The binder covers a surface made mostly of β-strands, with a little adjoining loop, on an ASCH domain-containing protein from a marine sediment metagenome. It is a nanobody (VHH) of 125 residues, and both chains are numbered sequentially rather than by an antibody scheme.

Target sequence: MTTKILYLTLKRKWFDLIAKGEKRIEYREVKPYWTRRLLDKDGIIKAFDEIHFRNGYGKDAPLLKTEWWGMVENNGMYEILIGDVIK

Starting binder: QVQLQESGGGLVQAGGSLRLSCAASGRTISDYNMGWFRQAPGKEREFVAAIIALSGKTKYVDSVKGRFTISRDNSKNTVYLEMNSLKPEDTAVYYCGAADFRSGDLYNADAYDYWGQGTQVTVSS

Folding the sequences together gives this model.
Amino acid sequence: MTTKILYLTLKRKWFDLIAKGEKRIEYREVKPYWTRRLLDKDGIIKAFDEIHFRNGYGKDAPLLKTEWWGMVENNGMYEILIGDVIK
Amino acid sequence: QVQLQESGGGLVQAGGSLRLSCAASGRTISDYNMGWFRQAPGKEREFVAAIIALSGKTKYVDSVKGRFTISRDNSKNTVYLEMNSLKPEDTAVYYCGAADFRSGDLYNADAYDYWGQGTQVTVSS
């Protein structure tokens, strides 16, 4: 079985808060781009294992890994629950 | 309100096994991160194990990894702690706690809003 990873890019402020364990929920609008990335074709939340956050787009951009603790949809937003920092 | 009731504690010889149960009423446990903590006399309540509401991921304190297993049965609204290879150091009152699923701090007892009254586990040498 392969590890299923959700890849997200964040601005420095939010990236740093997640690294400290202070930000535990990430938000994305319920729109087709995010729906396709977060739900399968049957509308079931994808079974991710980890979330990989980058601050920037280059191959050397800072990388932060956390567990995936699930997701809910609330008030037009996907609420992604950020688990423990890995490493 | 969530009401929690632990059971299954008792006296057991070292190397033995026990299964603790935490029956919930009032609300379904599916919306709660559920944890087991333990407290020995003269010590602070310590984290033992947790199960994450939405992902089902389990967490354990290092001293019980490989010996204890947390699980849940949503149809019975119950959380379990299966304890194998018990040691005298496991002797404590075991408490079941519930925290809102959005809570990220599973390792501190302060994050848990609801508690049972505890069940005693005593492991003789």

All structures and binding effects here are inferred by computation, not observed in experiments.

At the start, binder residues Ile52, Ser55 and Leu106 rest on target Trp69, while Leu54 and Phe101 share target Leu81. Charged target side chains also take part: Glu67 and Asp84 pair with binder Lys59, and Glu79 with binder Arg102. Every edit is to the binder, and each mutant is made from and compared with the baseline, the best design so far.

Would the Arg102Tyr mutant be a stronger or a weaker candidate for binding the target? Neither; its predicted binding is about the same. In CDR3, arginine lies against target Ile25 and forms a salt bridge with Glu79. Tyrosine keeps the Ile25 contact, hydrogen-bonds to Glu79 and lays its ring against Glu79 and Leu81, which may offset the lost charge pair. The baseline is unchanged.

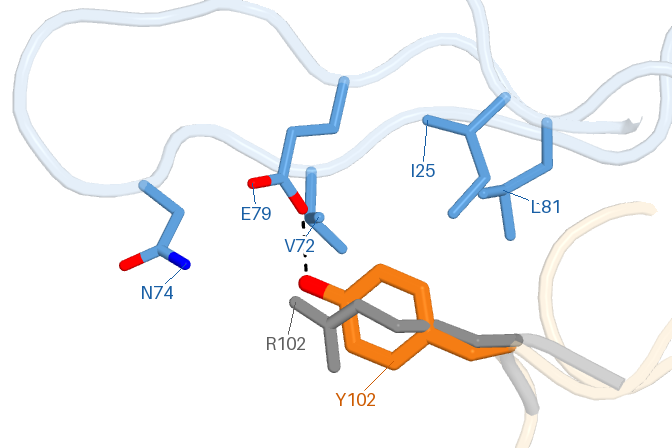
Arg102Tyr near target Ile25, Glu79 and Leu81, with the old side chain gray, the new one orange and target residues blue. Dashes in these pictures mark polar contacts in a single prediction; some don't hold up in repeat predictions, and the text doesn't count them.

Assume Phe101Ile and Ser103Thr were introduced. Is binding predicted to drop? No, it's predicted to rise. In CDR3, phenylalanine touches target Val72 and Leu81, whereas isoleucine touches only Leu81, which binder Leu54 now leaves. Residue 103 only grazes target Trp69 before and after. The contacts don't explain the gain, and neither edit can be credited alone. Both enter the baseline.

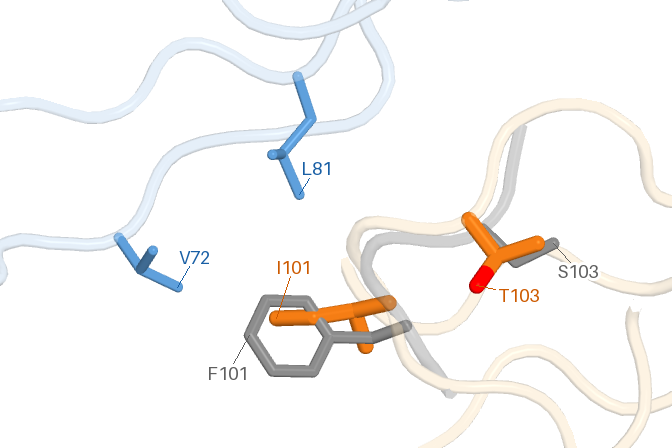
Phe101Ile and Ser103Thr with target Val72 and Leu81.

Does Ile52Ala improve binding, or is it a liability? It's predicted to be a severe liability. This CDR2 residue still meets target Trp69, but a methyl group probably covers the broad indole ring much less well than isoleucine does. Ile52 stays.

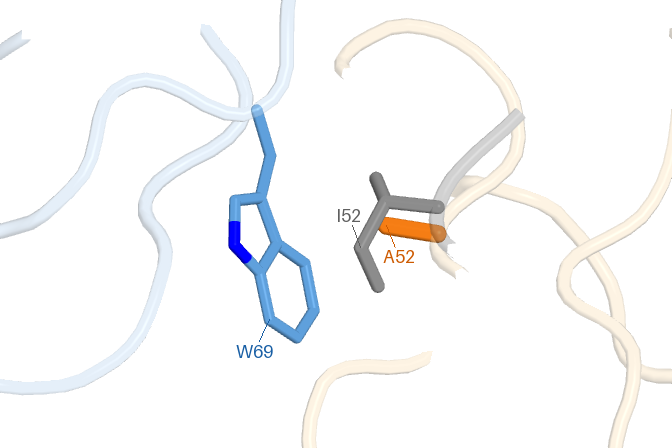
Ile52Ala beside target Trp69.

How do Lys57Ser and Arg102Phe alter the interaction with the target? The predicted interaction is greatly diminished. Lys57 in CDR2 lies along target Glu67 and Trp69, while the short serine merely brushes Trp68. Phe102 touches target Ile25, Val72 and Leu81, but can neither pair nor hydrogen-bond with Glu79. Either loss could be responsible, and both edits are dropped.

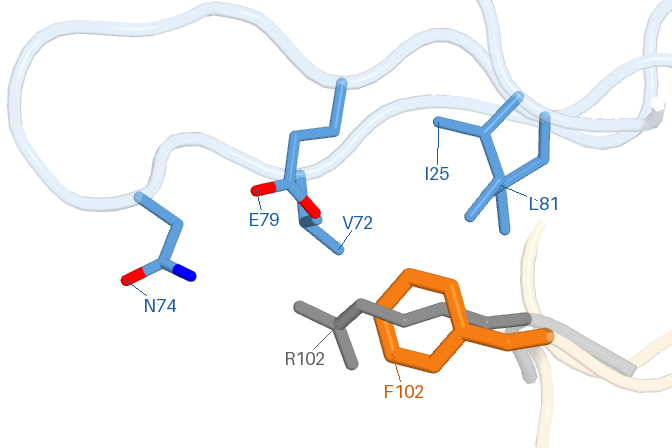
Arg102Phe with target Ile25, Val72, Glu79 and Leu81.

Would the mutant with Ile52Leu and Lys59Tyr be a stronger or a weaker candidate? Far weaker, the prediction suggests. It cannot be placed reliably on the target, so its contacts are unknown. Leucine changes the branching of a side chain that rested on target Trp69, and tyrosine removes the CDR2 charge that paired with target Glu67 and Asp84. Their effects can't be separated, and the baseline stands.

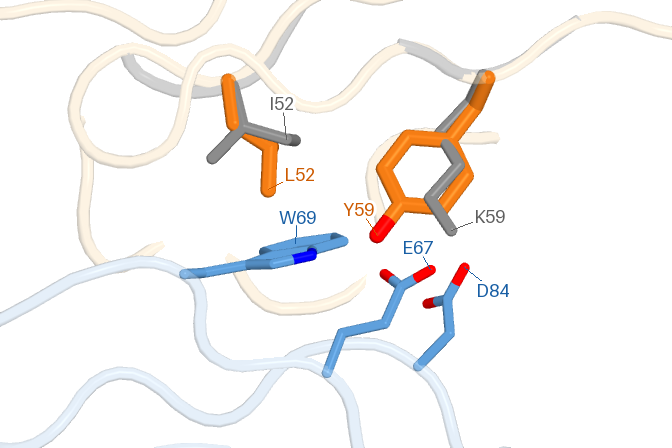
Lys59Tyr and Ile52Leu laid onto the earlier design's pose, near target Glu67, Trp69 and Asp84.

Suppose Leu54Ser and Ser55Glu were introduced. Is binding predicted to drop? Yes, sharply. Leu54 in CDR2 lies over target Gly70, and serine instead hydrogen-bonds to the backbone of Trp69. Glu55 extends serine's contact with target Trp69 to Trp68 and Gly70, and hydrogen-bonds to Trp68. The new bonds may not repay the cost of stripping water from polar groups on a largely nonpolar patch. Neither edit is kept.

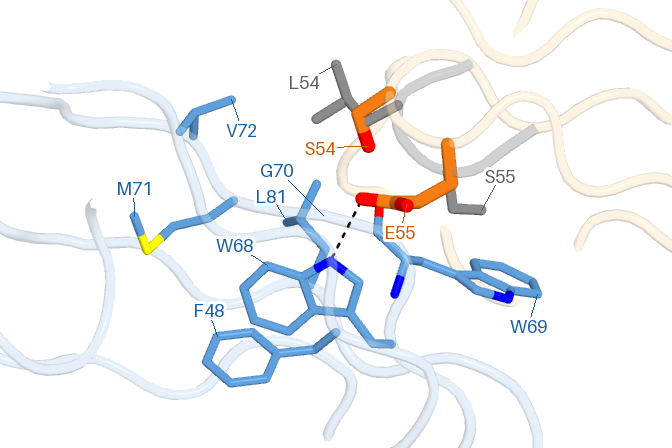
Ser55Glu and Leu54Ser with target Trp68, Trp69 and Gly70.

Do Ile101Thr and Tyr107Phe improve binding, or are they a liability? Together they are a major predicted liability, and no dependable binding position emerges. Threonine puts a hydroxyl where isoleucine touched target Leu81, while phenylalanine removes the CDR3 hydroxyl that bonded to target Asp84. Either mismatch could matter. The baseline keeps Ile101 and Tyr107.

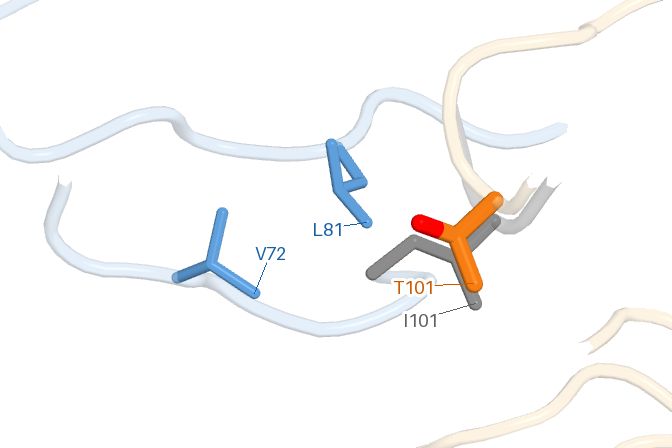
Ile101Thr laid onto the earlier design's pose, near target Val72 and Leu81.

What does Tyr107Arg do to the interaction? It diminishes it, according to the prediction. Tyrosine both touches and hydrogen-bonds to target Asp84, and arginine replaces this with a salt bridge. Since binder Lys59 already pairs with that carboxylate, another flexible positive side chain may offer less than the rigid ring does. The edit is set aside.

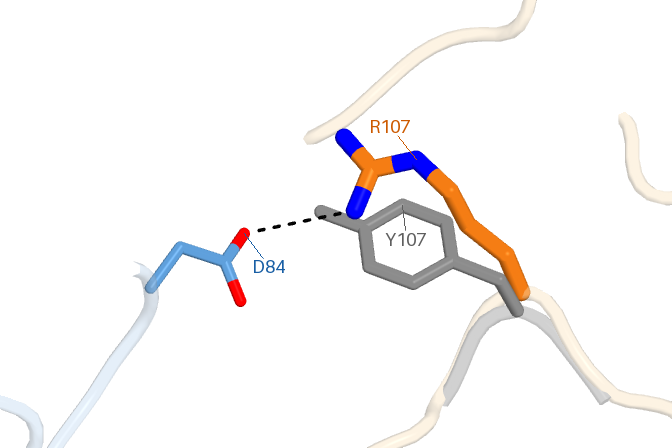
Tyr107Arg beside target Asp84.

Would the Gly104Phe mutant be a stronger or a weaker candidate? Stronger, as modelled. This CDR3 glycine offers only a backbone hydrogen bond to target Arg24. Phenylalanine gives that up but nestles against target Arg24, Ile25, Trp69 and Leu81, probably burying nonpolar surface that glycine left uncovered. Elsewhere, binder Ser55 reaches target Trp68 and binder Lys57 forms a salt bridge with target Glu67, though binder Tyr107 fits less closely against target Asp84. Phe104 joins the baseline.

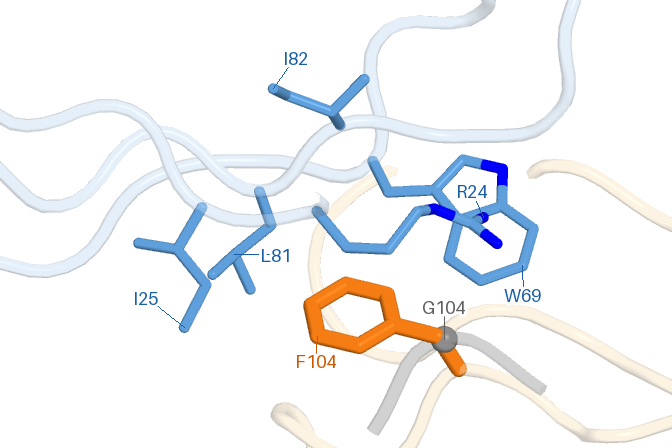
Gly104Phe among target Arg24, Ile25, Trp69 and Leu81.

Assume Leu54Asn and Leu106Gln were introduced. Is binding predicted to drop? Yes, by a wide margin. Asn54 leaves target Gly70 and scarcely reaches Met71, while Gln106 in CDR3 still meets target Trp69, now with a polar side chain. Binder Ile101 gains target Val72, but binder Lys57 loses its salt bridge. Trading leucines for amides plausibly weakens the hydrophobic contact, though their shares are unknown. Both leucines stay.

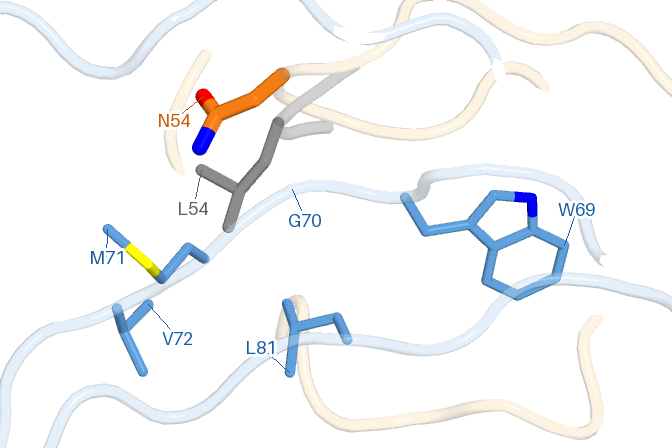
Leu54Asn near target Gly70 and Met71.

Do Ile52Phe and Phe104Gly improve binding, or are they a liability? They're predicted to be a serious liability, leaving no trustworthy model of the complex. Glycine removes the ring that lay among target Arg24, Ile25, Trp69 and Leu81. Yet the previous baseline had a defined interface with Gly104, which suggests that Phe52 does harm too, perhaps by crowding target Trp69. The baseline holds.

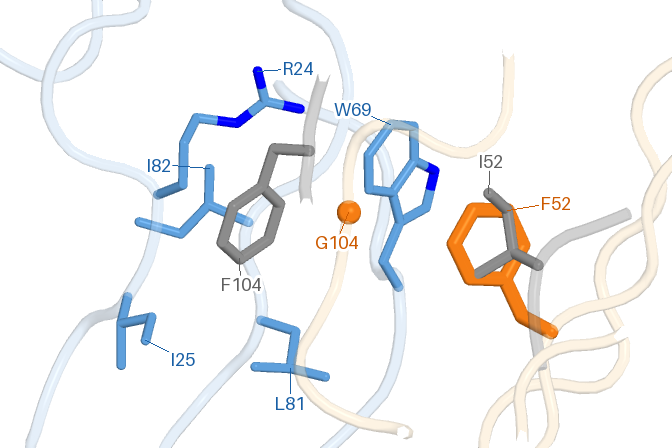
Phe104Gly and Ile52Phe with target Arg24, Ile25, Trp69 and Leu81.

How do Leu54Phe and Arg102Trp alter the interaction? It is much diminished in the prediction. Phe54 touches target Val72 and Leu81 in place of Gly70. Trp102 keeps target Ile25 but gives up the salt bridge to Glu79, and binder Lys57 loses its own to target Glu67. The larger rings apparently fail to make up for those charge pairs, though neither edit is tested alone. Both are discarded.

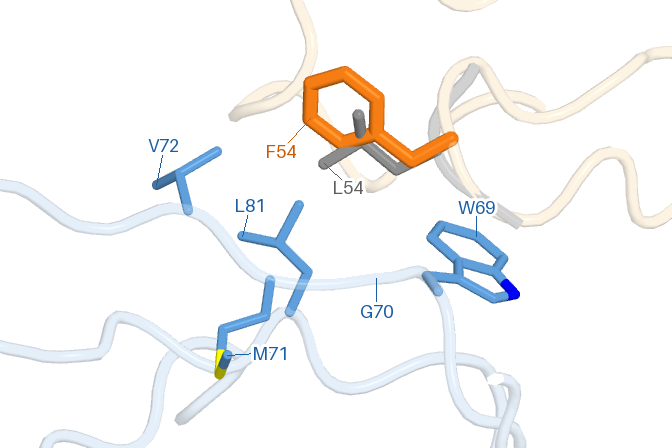
Leu54Phe near target Gly70, Val72 and Leu81.

Would the mutant with Ser55Val and Asp105Asn be a stronger or a weaker candidate? Stronger, by prediction. Ser55 touches target Trp68 and Trp69, whereas valine touches only Trp69, offering it a more hydrophobic partner. Residue 105 in CDR3 makes no lasting target contact in either form, but losing its negative charge might suit a site bearing acidic residues. The credit can't be divided, and both edits pass into the baseline.

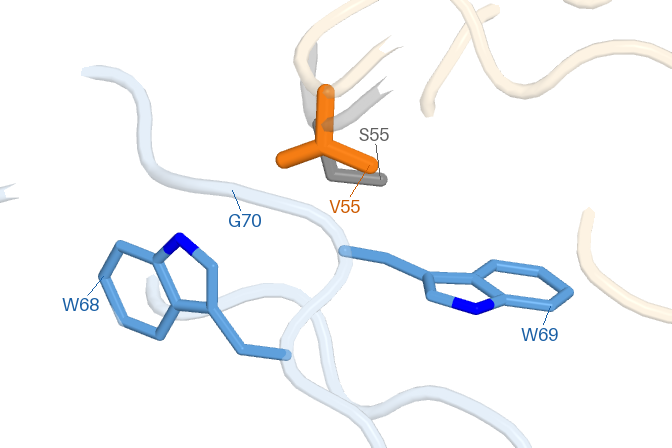
Ser55Val beside target Trp68 and Trp69.

Suppose Ile29Val and Arg102Tyr were introduced. Is binding predicted to drop? Yes, steeply. Residue 29 in CDR1 has no persistent contact with the target before or after. Tyr102 touches target Ile25 and Glu79 and replaces the salt bridge with a hydrogen bond, this time without reaching Leu81. That may contribute, but an indirect effect of Val29 can't be excluded. The baseline remains.

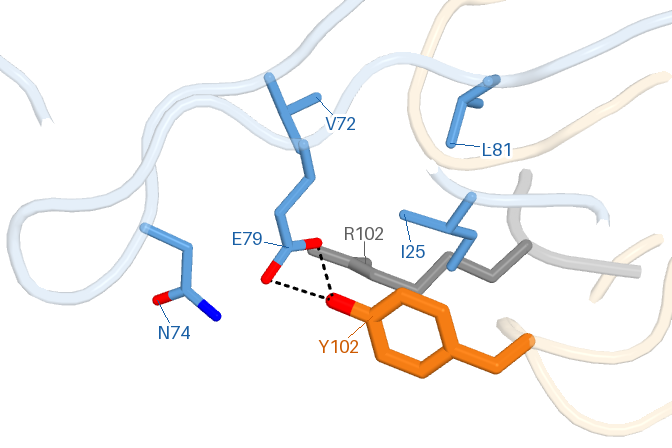
Arg102Tyr with target Ile25, Glu79 and Leu81.

Do Arg102Tyr and Thr103Ser improve binding, or are they a liability? Neither; the pair is predicted to be roughly neutral. Tyrosine again hydrogen-bonds to target Glu79, and here it lies against both Ile25 and Leu81, possibly compensating for the salt bridge. Neither threonine nor serine at 103 holds a stable target contact. The mutant does not replace the baseline.

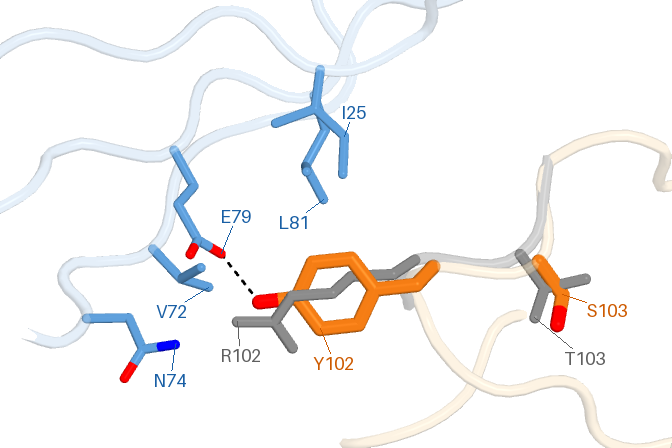
Arg102Tyr and Thr103Ser near target Ile25, Glu79 and Leu81.

How do Arg102Tyr and Ala109Pro alter the interaction? The modelled interaction is greatly diminished. Tyr102 touches target Ile25 and Glu79, with a hydrogen bond in place of the salt bridge. Residue 109 makes no sustained target contact, though proline could constrain CDR3. CDR2 also rearranges: Leu54 leaves target Gly70, Val55 moves from target Trp69 to Gly70 and Leu81, and Lys57 moves from target Glu67 to Trp69. This shift may underlie the loss, and neither edit is retained.

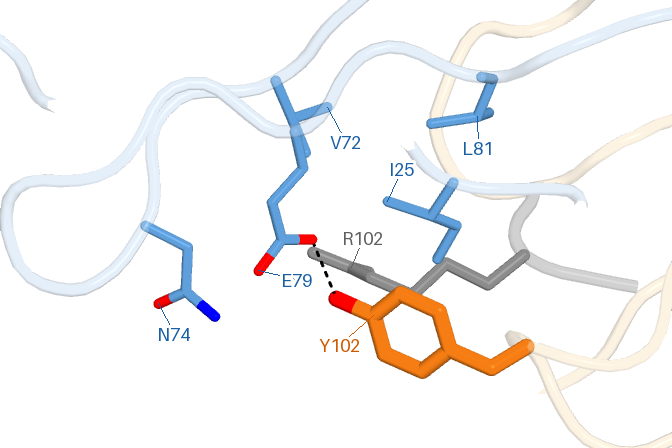
Arg102Tyr beside target Ile25 and Glu79.

Would Arg102Tyr alone, on the present baseline, make a stronger or a weaker candidate? A much weaker one, as computed. Tyrosine keeps target Ile25 and hydrogen-bonds to Glu79, but misses Leu81. Binder Leu54 again leaves target Gly70, binder Lys57 leaves target Glu67, and binder Val55 slides from target Trp69 to Gly70, Met71 and Leu81. A large loss therefore needs neither Val29 nor Pro109. Tyr102 breaks even only in mutants where it reaches target Leu81, so its fit seems to depend on the surrounding binder residues. Arg102 stays.

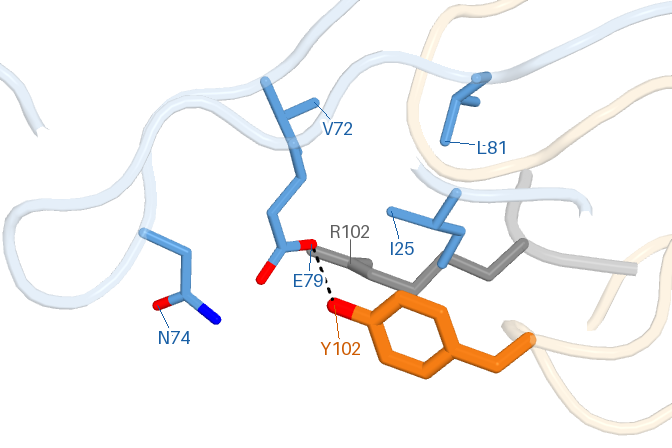
Arg102Tyr near target Ile25, Glu79 and Leu81.

Assume Ile52Lys and Lys57Arg were introduced. Is binding predicted to drop? Yes, heavily, and the mutant finds no convincing placement. Lysine brings a charge to where isoleucine covered target Trp69, while arginine keeps the charge of the residue that lay against target Glu67. The first is the harsher chemical change and the likelier cause, but it isn't isolated. The baseline is unchanged.

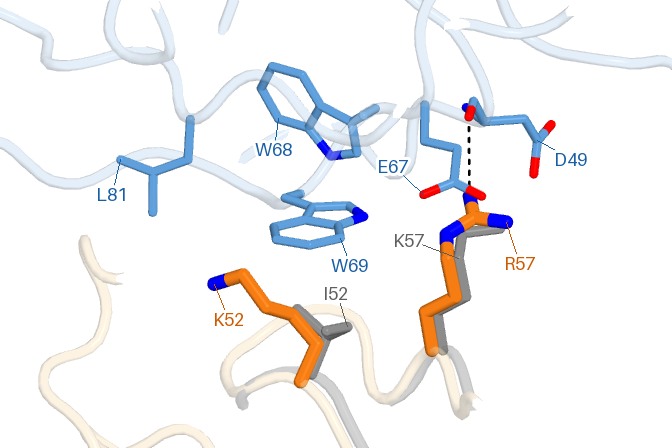
Lys57Arg and Ile52Lys with target Glu67 and Trp69.

Do Ile101Met and Phe104Tyr improve binding, or are they a liability? They're a predicted liability. Methionine preserves the contact with target Leu81, but Tyr104 keeps only target Arg24, losing Ile25, Trp69 and Leu81. Its hydroxyl may be unwelcome in that nonpolar niche, although methionine could also play a part. Neither edit is adopted.

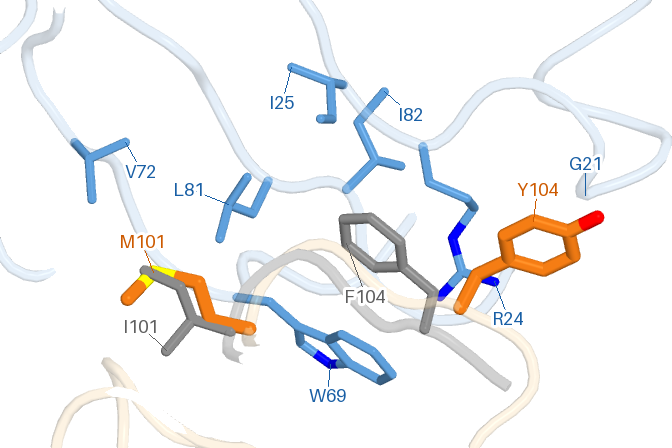
Phe104Tyr and Ile101Met with target Arg24, Ile25, Trp69 and Leu81.

The best design overall carries Ser55Val, Phe101Ile, Ser103Thr, Gly104Phe and Asp105Asn. It is predicted to bind far better than the starting binder, and its interface is modelled with confidence.

Final binder: QVQLQESGGGLVQAGGSLRLSCAASGRTISDYNMGWFRQAPGKEREFVAAIIALVGKTKYVDSVKGRFTISRDNSKNTVYLEMNSLKPEDTAVYYCGAADIRTFNLYNADAYDYWGQGTQVTVSS

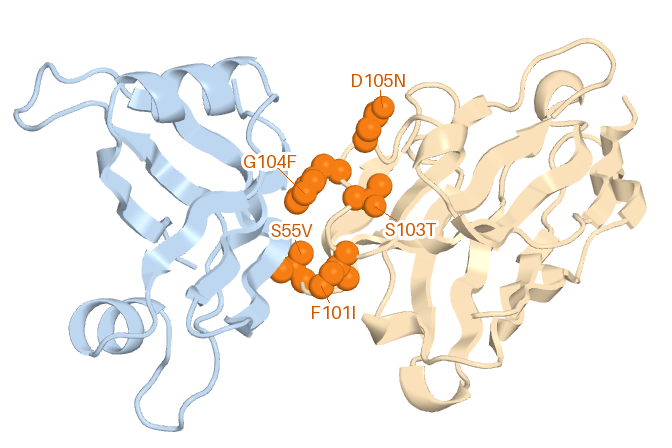
The final complex, with the target pale blue, the binder pale orange and side chains that differ from the start as orange spheres.

For this target, the predictions favor hydrophobic cover centered on Trp69 and Leu81. The clearest single gain is binder Phe104, which spans both and also reaches target Ile25 and Arg24. Target Trp69 takes medium-sized aliphatic side chains from binder Ile52, Val55 and Leu106, while binder Leu54 covers target Gly70 and Met71, and binder Ile101 meets target Leu81. Val55 and Ile101 each arrive with a second edit, so their individual worth is less certain.

Around that patch, the predictions favor positive or hydrogen-bonding partners for the target's acidic residues: binder Lys57 and Lys59 at Glu67, binder Lys59 and Tyr107 at Asp84, and binder Arg102 at Glu79. They argue against shrinking Ile52, exchanging Tyr107 for arginine or putting an aromatic ring at 102, which at best breaks even. With less certainty, since the edits come in pairs, they also disfavor other replacements of Ile52, a bulky ring at 54, and polar groups at binder positions 54, 101, 104 and 106.